# Reading an antibody interface on a KTSC domain

The target is a KTSC domain-containing protein from Eubacteriales, and the sequence used here may be just one domain of it. The binding site spans a helical region, the loop that interrupts it and a loop near the N-terminus.

Target sequence: MNRQPVNSEKIKSVGYDIDARILEVELSSDLVYQYTDVPDLVYQGLLYSPVKDNYYESMFENGPYKRIRIQ

The binder is an antibody Fv, made of a heavy-chain (HC) and a light-chain (LC) variable domain.

Starting design: VH: EVQLVESGGGVVQPGRSLRLSCAASGFTFSDHVMHWVRQAPGKGPEWVAVIFGDLGFTHSADSVKGRFTISRDNSFNTLYLQMNSLGPEDTAVYYCARGRRPGRDPDDDESSPFWGQGTLVTVSS VL: QSVLTQPPSVSGAPGQRVTISCTGSSSNIGGAGAVHWYQQLPGRAPKLLIFDNSNRPSGVPDRFSGSKSGTSASLAITGLQTEDEAYYYCQSEDKSLKAYVFGGGTKVTVL

Modelled complex:
Amino acid sequence: MNRQPVNSEKIKSVGYDIDARILEVELSSDLVYQYTDVPDLVYQGLLYSPVKDNYYESMFENGPYKRIRIQ
Amino acid sequence: EVQLVESGGGVVQPGRSLRLSCAASGFTFSDHVMHWVRQAPGKGPEWVAVIFGDLGFTHSADSVKGRFTISRDNSFNTLYLQMNSLGPEDTAVYYCARGRRPGRDPDDDESSPFWGQGTLVTVSS
Amino acid sequence: QSVLTQPPSVSGAPGQRVTISCTGSSSNIGGAGAVHWYQQLPGRAPKLLIFDNSNRPSGVPDRFSGSKSGTSASLAITGLQTEDEAYYYCQSEDKSLKAYVFGGGTKVTVL
Repeated sequence: MNRQPVNSEKIKSVGYDIDARILEVELSSDLVYQYTDVPDLVYQGLLYSPVKDNYYESMFENGPYKRIRIQ
Repeated sequence: EVQLVESGGGVVQPGRSLRLSCAASGFTFSDHVMHWVRQAPGKGPEWVAVIFGDLGFTHSADSVKGRFTISRDNSFNTLYLQMNSLGPEDTAVYYCARGRRPGRDPDDDESSPFWGQGTLVTVSS
Repeated sequence: QSVLTQPPSVSGAPGQRVTISCTGSSSNIGGAGAVHWYQQLPGRAPKLLIFDNSNRPSGVPDRFSGSKSGTSASLAITGLQTEDEAYYYCQSEDKSLKAYVFGGGTKVTVL
């Protein structure tokens, strides 16, 4: 999945497949996760939030979306 | 036609509270990130707070943290700002703003940020 | 104080090119923070002019263009017209301040 860099300390890059509703997140630790059934609005919140780390922790680490480690 | 109409501004004494409202129409309100942005006379804009979608994630600028609370009611297409412990530094025009939504859809009126006309808050003794 | 630094004013004759700089830091523009530009006519709310560094929304003339390099961004106005006389603000996000941040604004004067 193509990813774009983001302005974050915890996250290097994010990508989103709108048709599959899959969010892909590369962390600064080089771990890569995919999250399934992620609405476009939730992805946009991550992309444009000035607190991407807090948003990610709240919505994905402690959130309702299933996670798959792919790297 | 997209409309954002702010209300609730006025002149208040320091230490008092105000609640601002923003009535939204012409777009699917619940699909958008919403903001409050203020502009003091003769100055550039200053972002105040943001609220995301249905999950209610919010974040506020350090200058207002603990004093201002952003909220929304998607049933009534209304954005709110509860402002407590107001001081002279809070004097500004307060704008309700719809966040940008760069989806895969064609560029249309729901894709662009949009700012309301603003409501003036003056804090003076 | 503005987190992003803009010149307070620039001027040009009709038909000329003017540029407006927006200088940030590694915590905003330099750290992958996208740059947006707003035009504010007197007595009006700001209106989006450029988003994501260089993109124009529908209805914005192509004589407006944006660019970003390092920790700085630039707005260019070519073919300057009298209706371009306004304040222009750059905007980004700052990961250290955990906020959306604006420049202090640049008054464009058409001579």

Binder residues are labelled HC or LC, and unlabelled residues belong to the target. Numbering runs sequentially along each chain and follows no antibody scheme. Nothing here was measured: all structures and effects on binding are a model's predictions.

At the start, CDR-H2 lies against G45, S49, V51, Y55, S58 and M59, while CDR-H3 reaches I18, Q44 and Y48. The light chain meets P5 through S8, as well as Y48 and P50 through K52. Each variant is made from the best design so far and compared with it.

## LC G31Y and LC D94Y

What happens when tyrosines enter both CDR-L1 and CDR-L3?

Result: A large predicted loss, and the starting design stays. LC G31 originally grazes V6 and N7, and LC D94 grazes N7 and P50. The variant cannot be placed on the target with confidence, so its contacts are unknown. The rings may crowd the area around N7 or distort their own loops, but neither edit can be blamed alone.

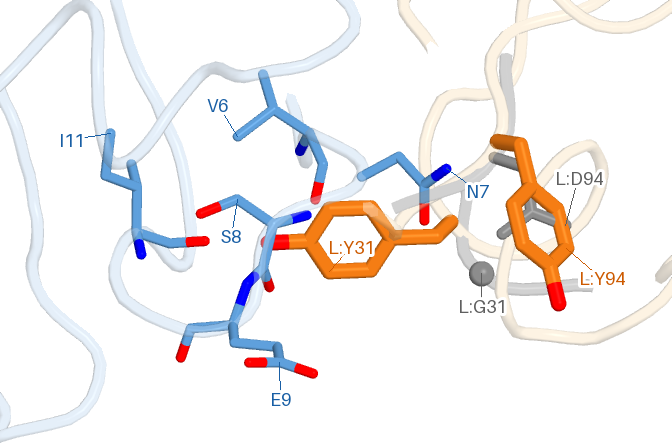
LC G31Y and LC D94Y, laid onto the earlier design's pose near V6, N7, S8, E9 and I11, with old side chains gray, new ones orange and target residues blue. Each close-up shows one of several predicted models, with close polar atoms joined by dashes; the text counts only contacts that most of the models share.

## LC G33E

Can a CDR-L1 glycine give way to glutamate?

Result: The modelled interface deteriorates, so the edit is dropped. Both residues only brush N7, but the surroundings change. The hydrogen bond from the LC S27 backbone to N7 disappears, as do the HC R100 hydrogen bond to Y48 and the LC A32 contact with P5. HC L55 newly reaches Y65. Glycine permits backbone shapes that other residues resist, so adding a side chain may unsettle this loop.

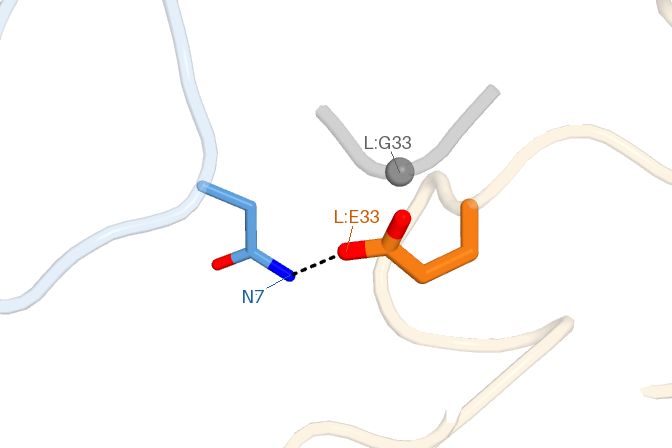
LC G33E beside target N7.

## LC E93S and LC K95H

How does CDR-L3 fare with serine and histidine replacing two charged residues?

Result: The variant comes out behind in the prediction and is set aside. LC S93 keeps the backbone hydrogen bond to N7 and touches P50, but lacks the glutamate's salt bridge with K52. LC H95 hydrogen-bonds to N7 and lies against N7 and E9, where the lysine met N7 and S8. The missing charge pair is a plausible cause, though the two edits are not separated.

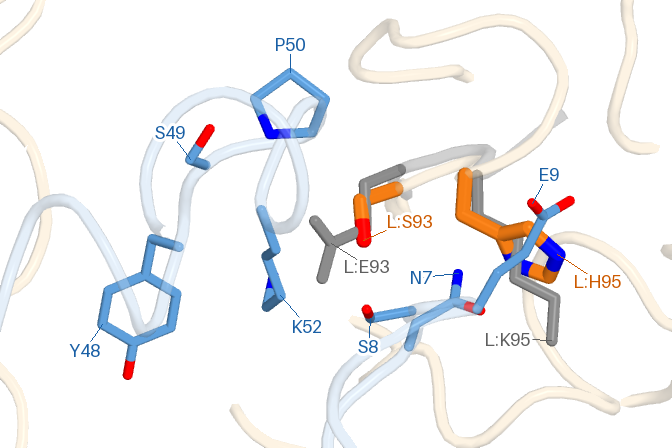
LC E93S and LC K95H with target N7, S8, E9, P50 and K52.

## HC R101Y

Does an aromatic ring serve CDR-H3 differently from an arginine?

Result: The prediction is essentially unchanged, and the edit is not kept. HC R101 rests against Q44, whereas the tyrosine finds no lasting partner. HC R104 also leaves I18. Both contacts appear to be dispensable in this design.

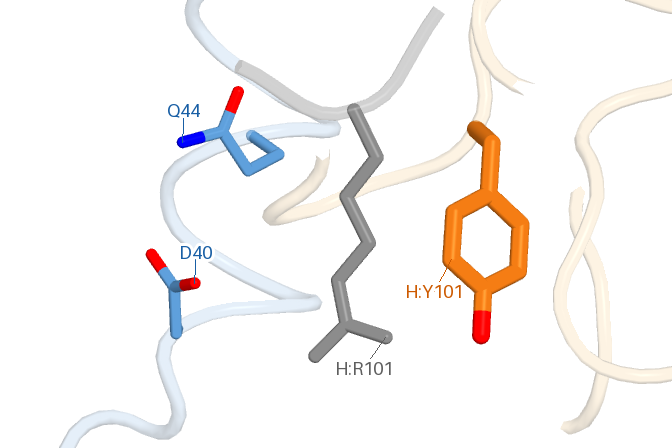
HC R101Y near target D40 and Q44.

## HC S30G

What follows from removing a small side chain in CDR-H1?

Result: The modelled interface holds level, so the serine stays. Serine and glycine alike only skim L41, which suggests that the hydroxyl contributes little.

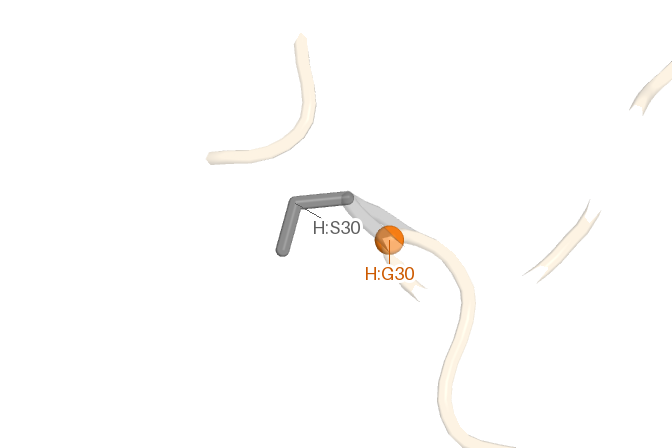
HC S30G, with no target residue close enough to be drawn.

## LC N28Y and LC A32L

How does CDR-L1 respond to two larger, more hydrophobic residues?

Result: This is a predicted loss, and neither edit is kept. LC N28 had a marginal contact with N7, and LC A32 sat against P5 and V6. Neither replacement holds on to the target. The backbone hydrogen bonds from LC S27 and LC E93 to N7 vanish, along with the HC R100 hydrogen bond to Y48. The loop may have shifted to accommodate one or both side chains.

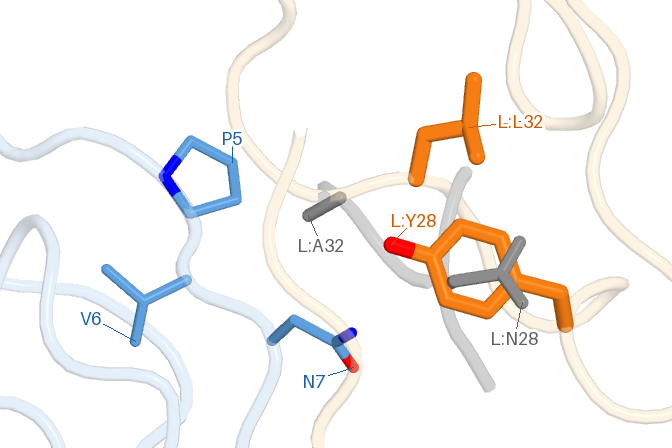
LC N28Y and LC A32L near target P5, V6 and N7.

## LC N28H

What does histidine alone do in place of that asparagine?

Result: Histidine comes out behind in the prediction and is discarded. It grazes N7 just as asparagine does, so the contacts do not explain the loss. Both ring-bearing replacements occur in poorer variants, hinting that a compact residue suits this part of CDR-L1.

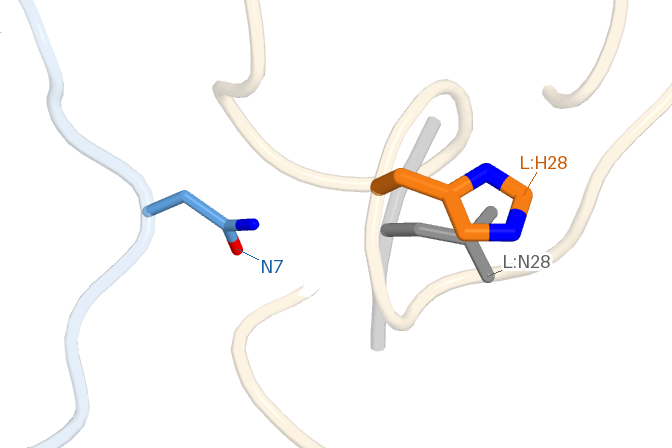
LC N28H beside target N7.

## HC R101K and LC N28D

What comes of two conservative edits, one on each chain?

Result: There is no clear predicted change, and the starting design remains. HC K101 keeps the positive charge but gives up the Q44 contact. LC D28 stays at the fringe of N7. Aspartate is nearly the same shape as asparagine, which fits the idea that shape matters more than charge there.

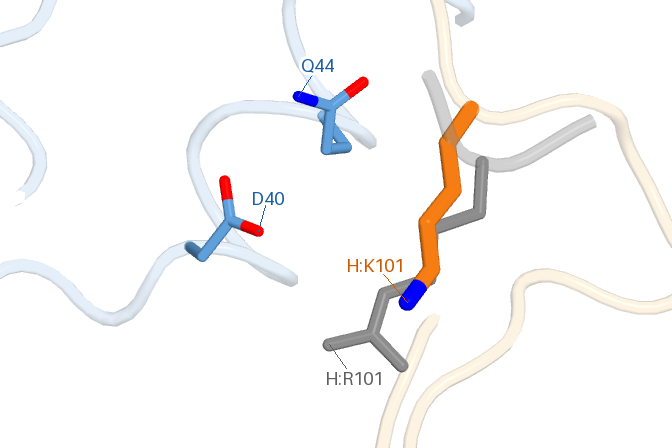
HC R101K near target D40 and Q44.

## HC S30G and LC E93D

What if the CDR-H1 glycine is paired with a shorter acid in CDR-L3?

Result: The variant draws level in the prediction and is not adopted. HC G30 again only skims L41. LC D93 preserves both the K52 salt bridge and the backbone hydrogen bond to N7, and makes a further hydrogen bond to N7. Elsewhere, HC F57 loses touch with S58. Set beside the variant containing LC E93S, this suggests that the negative charge counts for more than side-chain length.

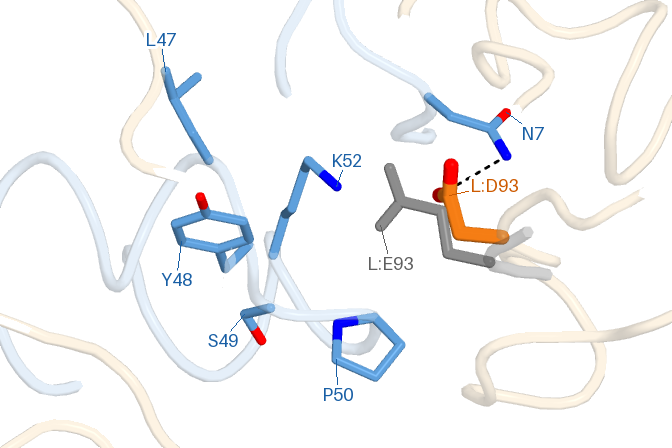
LC E93D with target N7, P50 and K52 among the surrounding residues.

## LC A32H

Is there room for histidine in place of the CDR-L1 alanine?

Result: The modelled interface neither improves nor deteriorates, so alanine stays. Histidine lies against the same P5 and V6, while HC R104 slips off I18. This position can evidently take a larger residue, so size alone at LC 32 is unlikely to explain the earlier loss with LC N28Y and LC A32L.

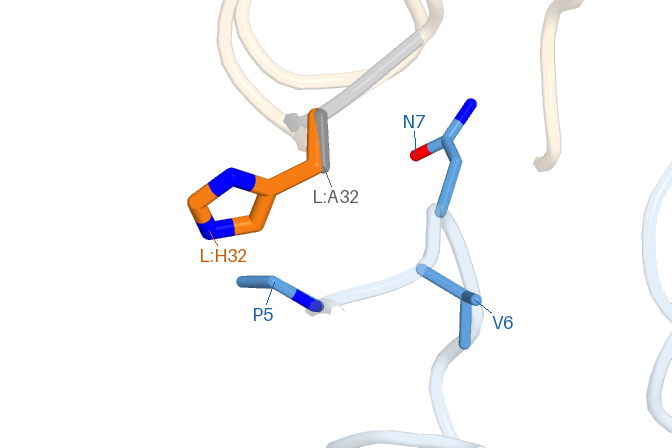
LC A32H beside target P5, V6 and N7.

## LC G33Q

How does uncharged glutamine compare with the CDR-L1 glycine?

Result: The prediction shows a loss, and glycine is retained. Glutamine makes only glancing contact with N7 and K52. LC E93 moves against Y48 and loses its hold on N7, including the backbone hydrogen bond. Since glutamate and glutamine both fare poorly, the likely problem is the added bulk or reduced backbone freedom, more than charge.

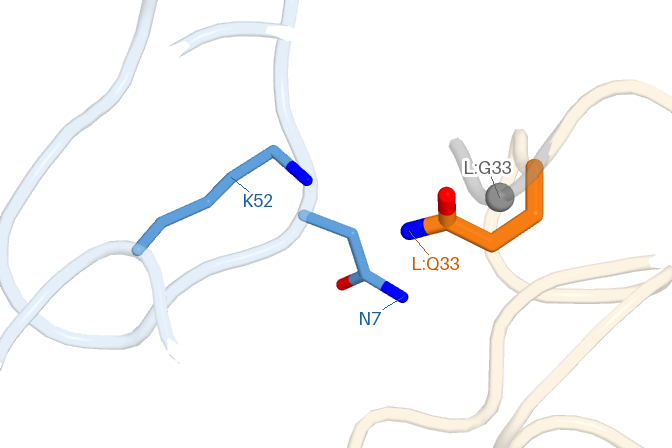
LC G33Q near target N7 and K52.

## HC R104E and LC A32P

What do a charge reversal in CDR-H3 and a proline in CDR-L1 do together?

Result: They leave the prediction about where it was and are not carried forward. HC E104 lacks the arginine's contact with I18, while LC P32 adds N7 to the alanine's P5 and V6. HC H59 reaches N54, but the HC R100 hydrogen bond to Y48 and the LC K98 contact with V51 go. These changes may cancel, or each may be minor.

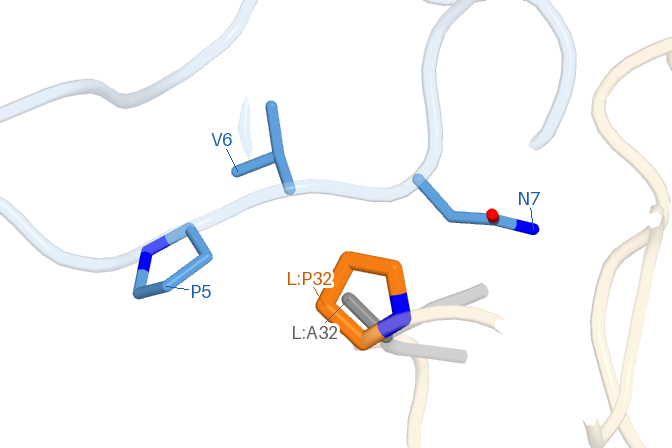
LC A32P against target P5, V6 and N7.

## HC R104K and LC Y100S

What happens with lysine in CDR-H3 and serine replacing a CDR-L3 tyrosine?

Result: The modelled interface is about as good as before, and the starting design stands. HC K104 does not hold I18. LC Y100 had hydrogen-bonded to the Y48 backbone and lain against Y48 and P50, whereas serine merely brushes P50. Meanwhile, LC K98 leaves V51 and forms salt bridges with E9 and D53. Those charge pairs may compensate, so the tyrosine is not necessarily idle.

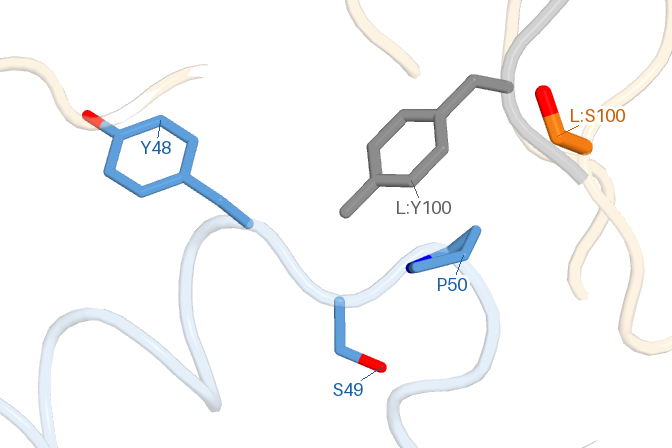
LC Y100S near target Y48, S49 and P50.

## HC D31T

Does threonine in place of a CDR-H1 aspartate make a difference?

Result: No appreciable predicted gain or loss follows, so aspartate stays. A faint contact with L41 becomes a firmer one, as might be expected when a methyl-bearing residue faces leucine. The added contact seems too small to matter.

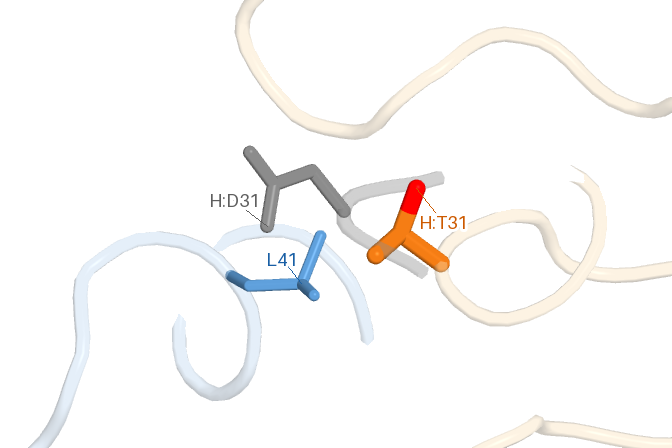
HC D31T beside target L41.

## HC F57M

What happens when a CDR-H2 phenylalanine becomes methionine?

Result: The modelled interface improves, and this variant becomes the best design so far. Phenylalanine lies against V51, Y55 and S58, while methionine keeps Y55 and S58 and lets go of V51. The gain therefore does not come from reaching more residues. A flexible hydrophobic chain may fit this helical surface more comfortably than a rigid ring.

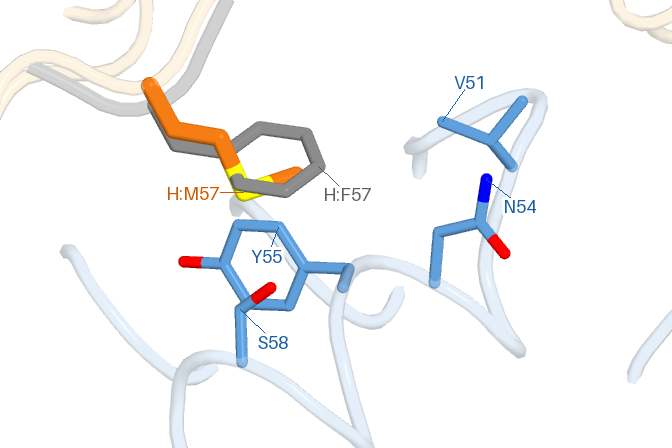
HC F57M with target V51, N54, Y55 and S58.

## HC G103L

With HC M57 in place, how does leucine fare instead of a CDR-H3 glycine?

Result: It comes out ahead in the prediction and joins HC F57M in the best design so far. Leucine, like glycine, only grazes I18 in this model, but neighbouring HC R104 gains a salt bridge with D19. Leucine may restrict the loop to a useful shape or offer a hydrophobic surface near I18. Its direct contact does little to explain the gain.

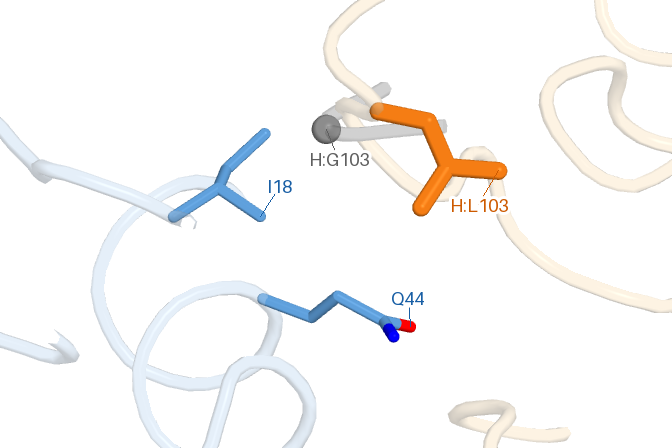
HC G103L near target I18 and Q44.

## HC F52L and HC G99R

What follows from a smaller hydrophobic residue in CDR-H2 together with an arginine in CDR-H3?

Result: The pair brings a predicted gain, and both edits enter the best design so far. HC L52 keeps the phenylalanine's contacts with G45, S49 and Y55. HC R99 lies against Y48, where glycine had no stable contact, and arginine's long chain and flat, charged tip suit an aromatic face.

HC V33 also reaches Y48, and HC V50 and framework residue HC W47 close against P50. In exchange, HC R100 no longer rests on Y48, HC R101 leaves Q44, and the HC R104 salt bridge with D19 goes. The heavy chain seems to settle more closely around Y48 and P50, but the credit cannot be divided between the edits.

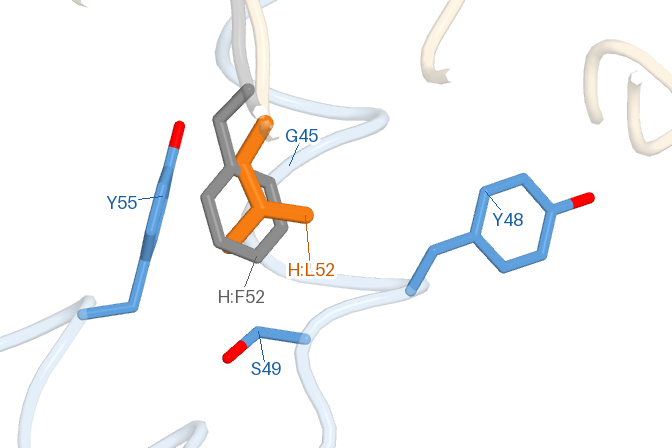
HC F52L with target G45, Y48, S49 and Y55.

## HC L52S

What if that CDR-H2 leucine shrinks to serine?

Result: The prediction hardly moves, so leucine is retained. Serine has no lasting contact with G45, S49 or Y55. HC V33 leaves Y48 and HC P102 leaves Q44, while LC Y100 gains contact with Y48. The contacts do not readily explain the tie, but it suggests that hydrophobic packing at HC 52 is not essential in this design.

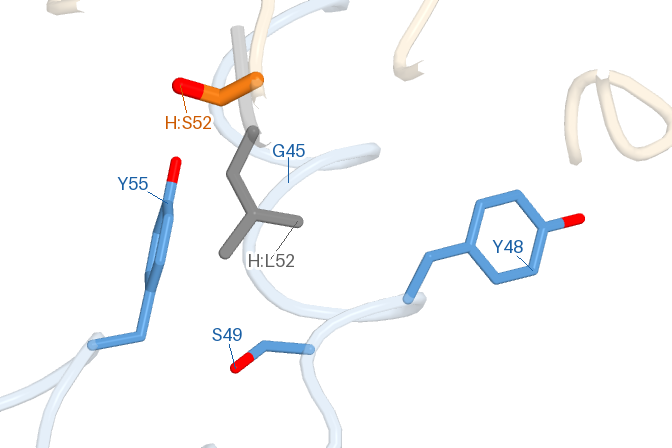
HC L52S near target G45, Y48, S49 and Y55.

## What this target wants from a binder

The best design overall carries HC F52L, HC F57M, HC G99R and HC G103L, with the light chain unchanged. It comes out far ahead of the start in the prediction, and its interface is modelled with confidence.

Final design: VH: EVQLVESGGGVVQPGRSLRLSCAASGFTFSDHVMHWVRQAPGKGPEWVAVILGDLGMTHSADSVKGRFTISRDNSFNTLYLQMNSLGPEDTAVYYCARRRRPLRDPDDDESSPFWGQGTLVTVSS VL: QSVLTQPPSVSGAPGQRVTISCTGSSSNIGGAGAVHWYQQLPGRAPKLLIFDNSNRPSGVPDRFSGSKSGTSASLAITGLQTEDEAYYYCQSEDKSLKAYVFGGGTKVTVL

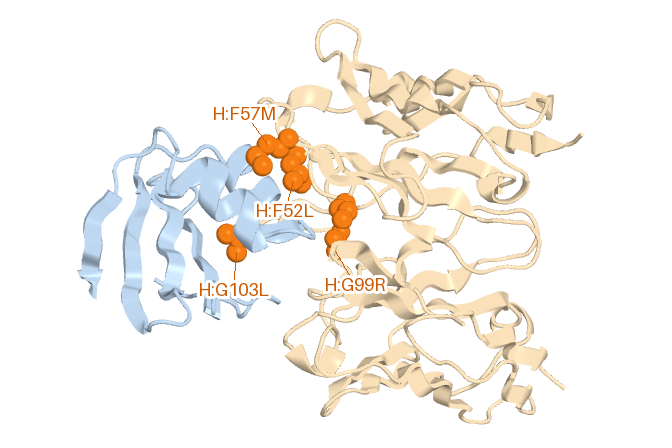
The whole final complex, with the target pale blue, the binder pale orange and side chains that differ from the start shown as orange spheres.

The predictions favor a heavy chain that encloses Y48 and P50. In the final model, HC V33, HC R99 and HC P102 surround Y48, and the HC R100 backbone hydrogen-bonds to it. HC W47, HC V50, HC H59 and LC Y100 meet P50.

On either side, they favor nonaromatic hydrophobic residues. Methionine at HC 57 lies against Y55, S58 and M59, and leucine at HC 103 reaches Y16, I18 and Y43 in the final model. HC 52 accepts leucine or serine. HC R101 and HC R104 end up in salt bridges with D40, although replacing them made little difference in the starting design.

On the light chain, the predictions favor preserving the backbone hydrogen bonds from LC S27 and LC E93 to N7. That points to glycine at LC 33, compact asparagine or aspartate at LC 28, and probably an acid at LC 93 to pair with K52. LC 32 is more tolerant. The changes to avoid are rings at LC 28, long side chains at LC 33, the paired LC E93S and LC K95H edits and, above all, tyrosines at LC 31 and LC 94 together.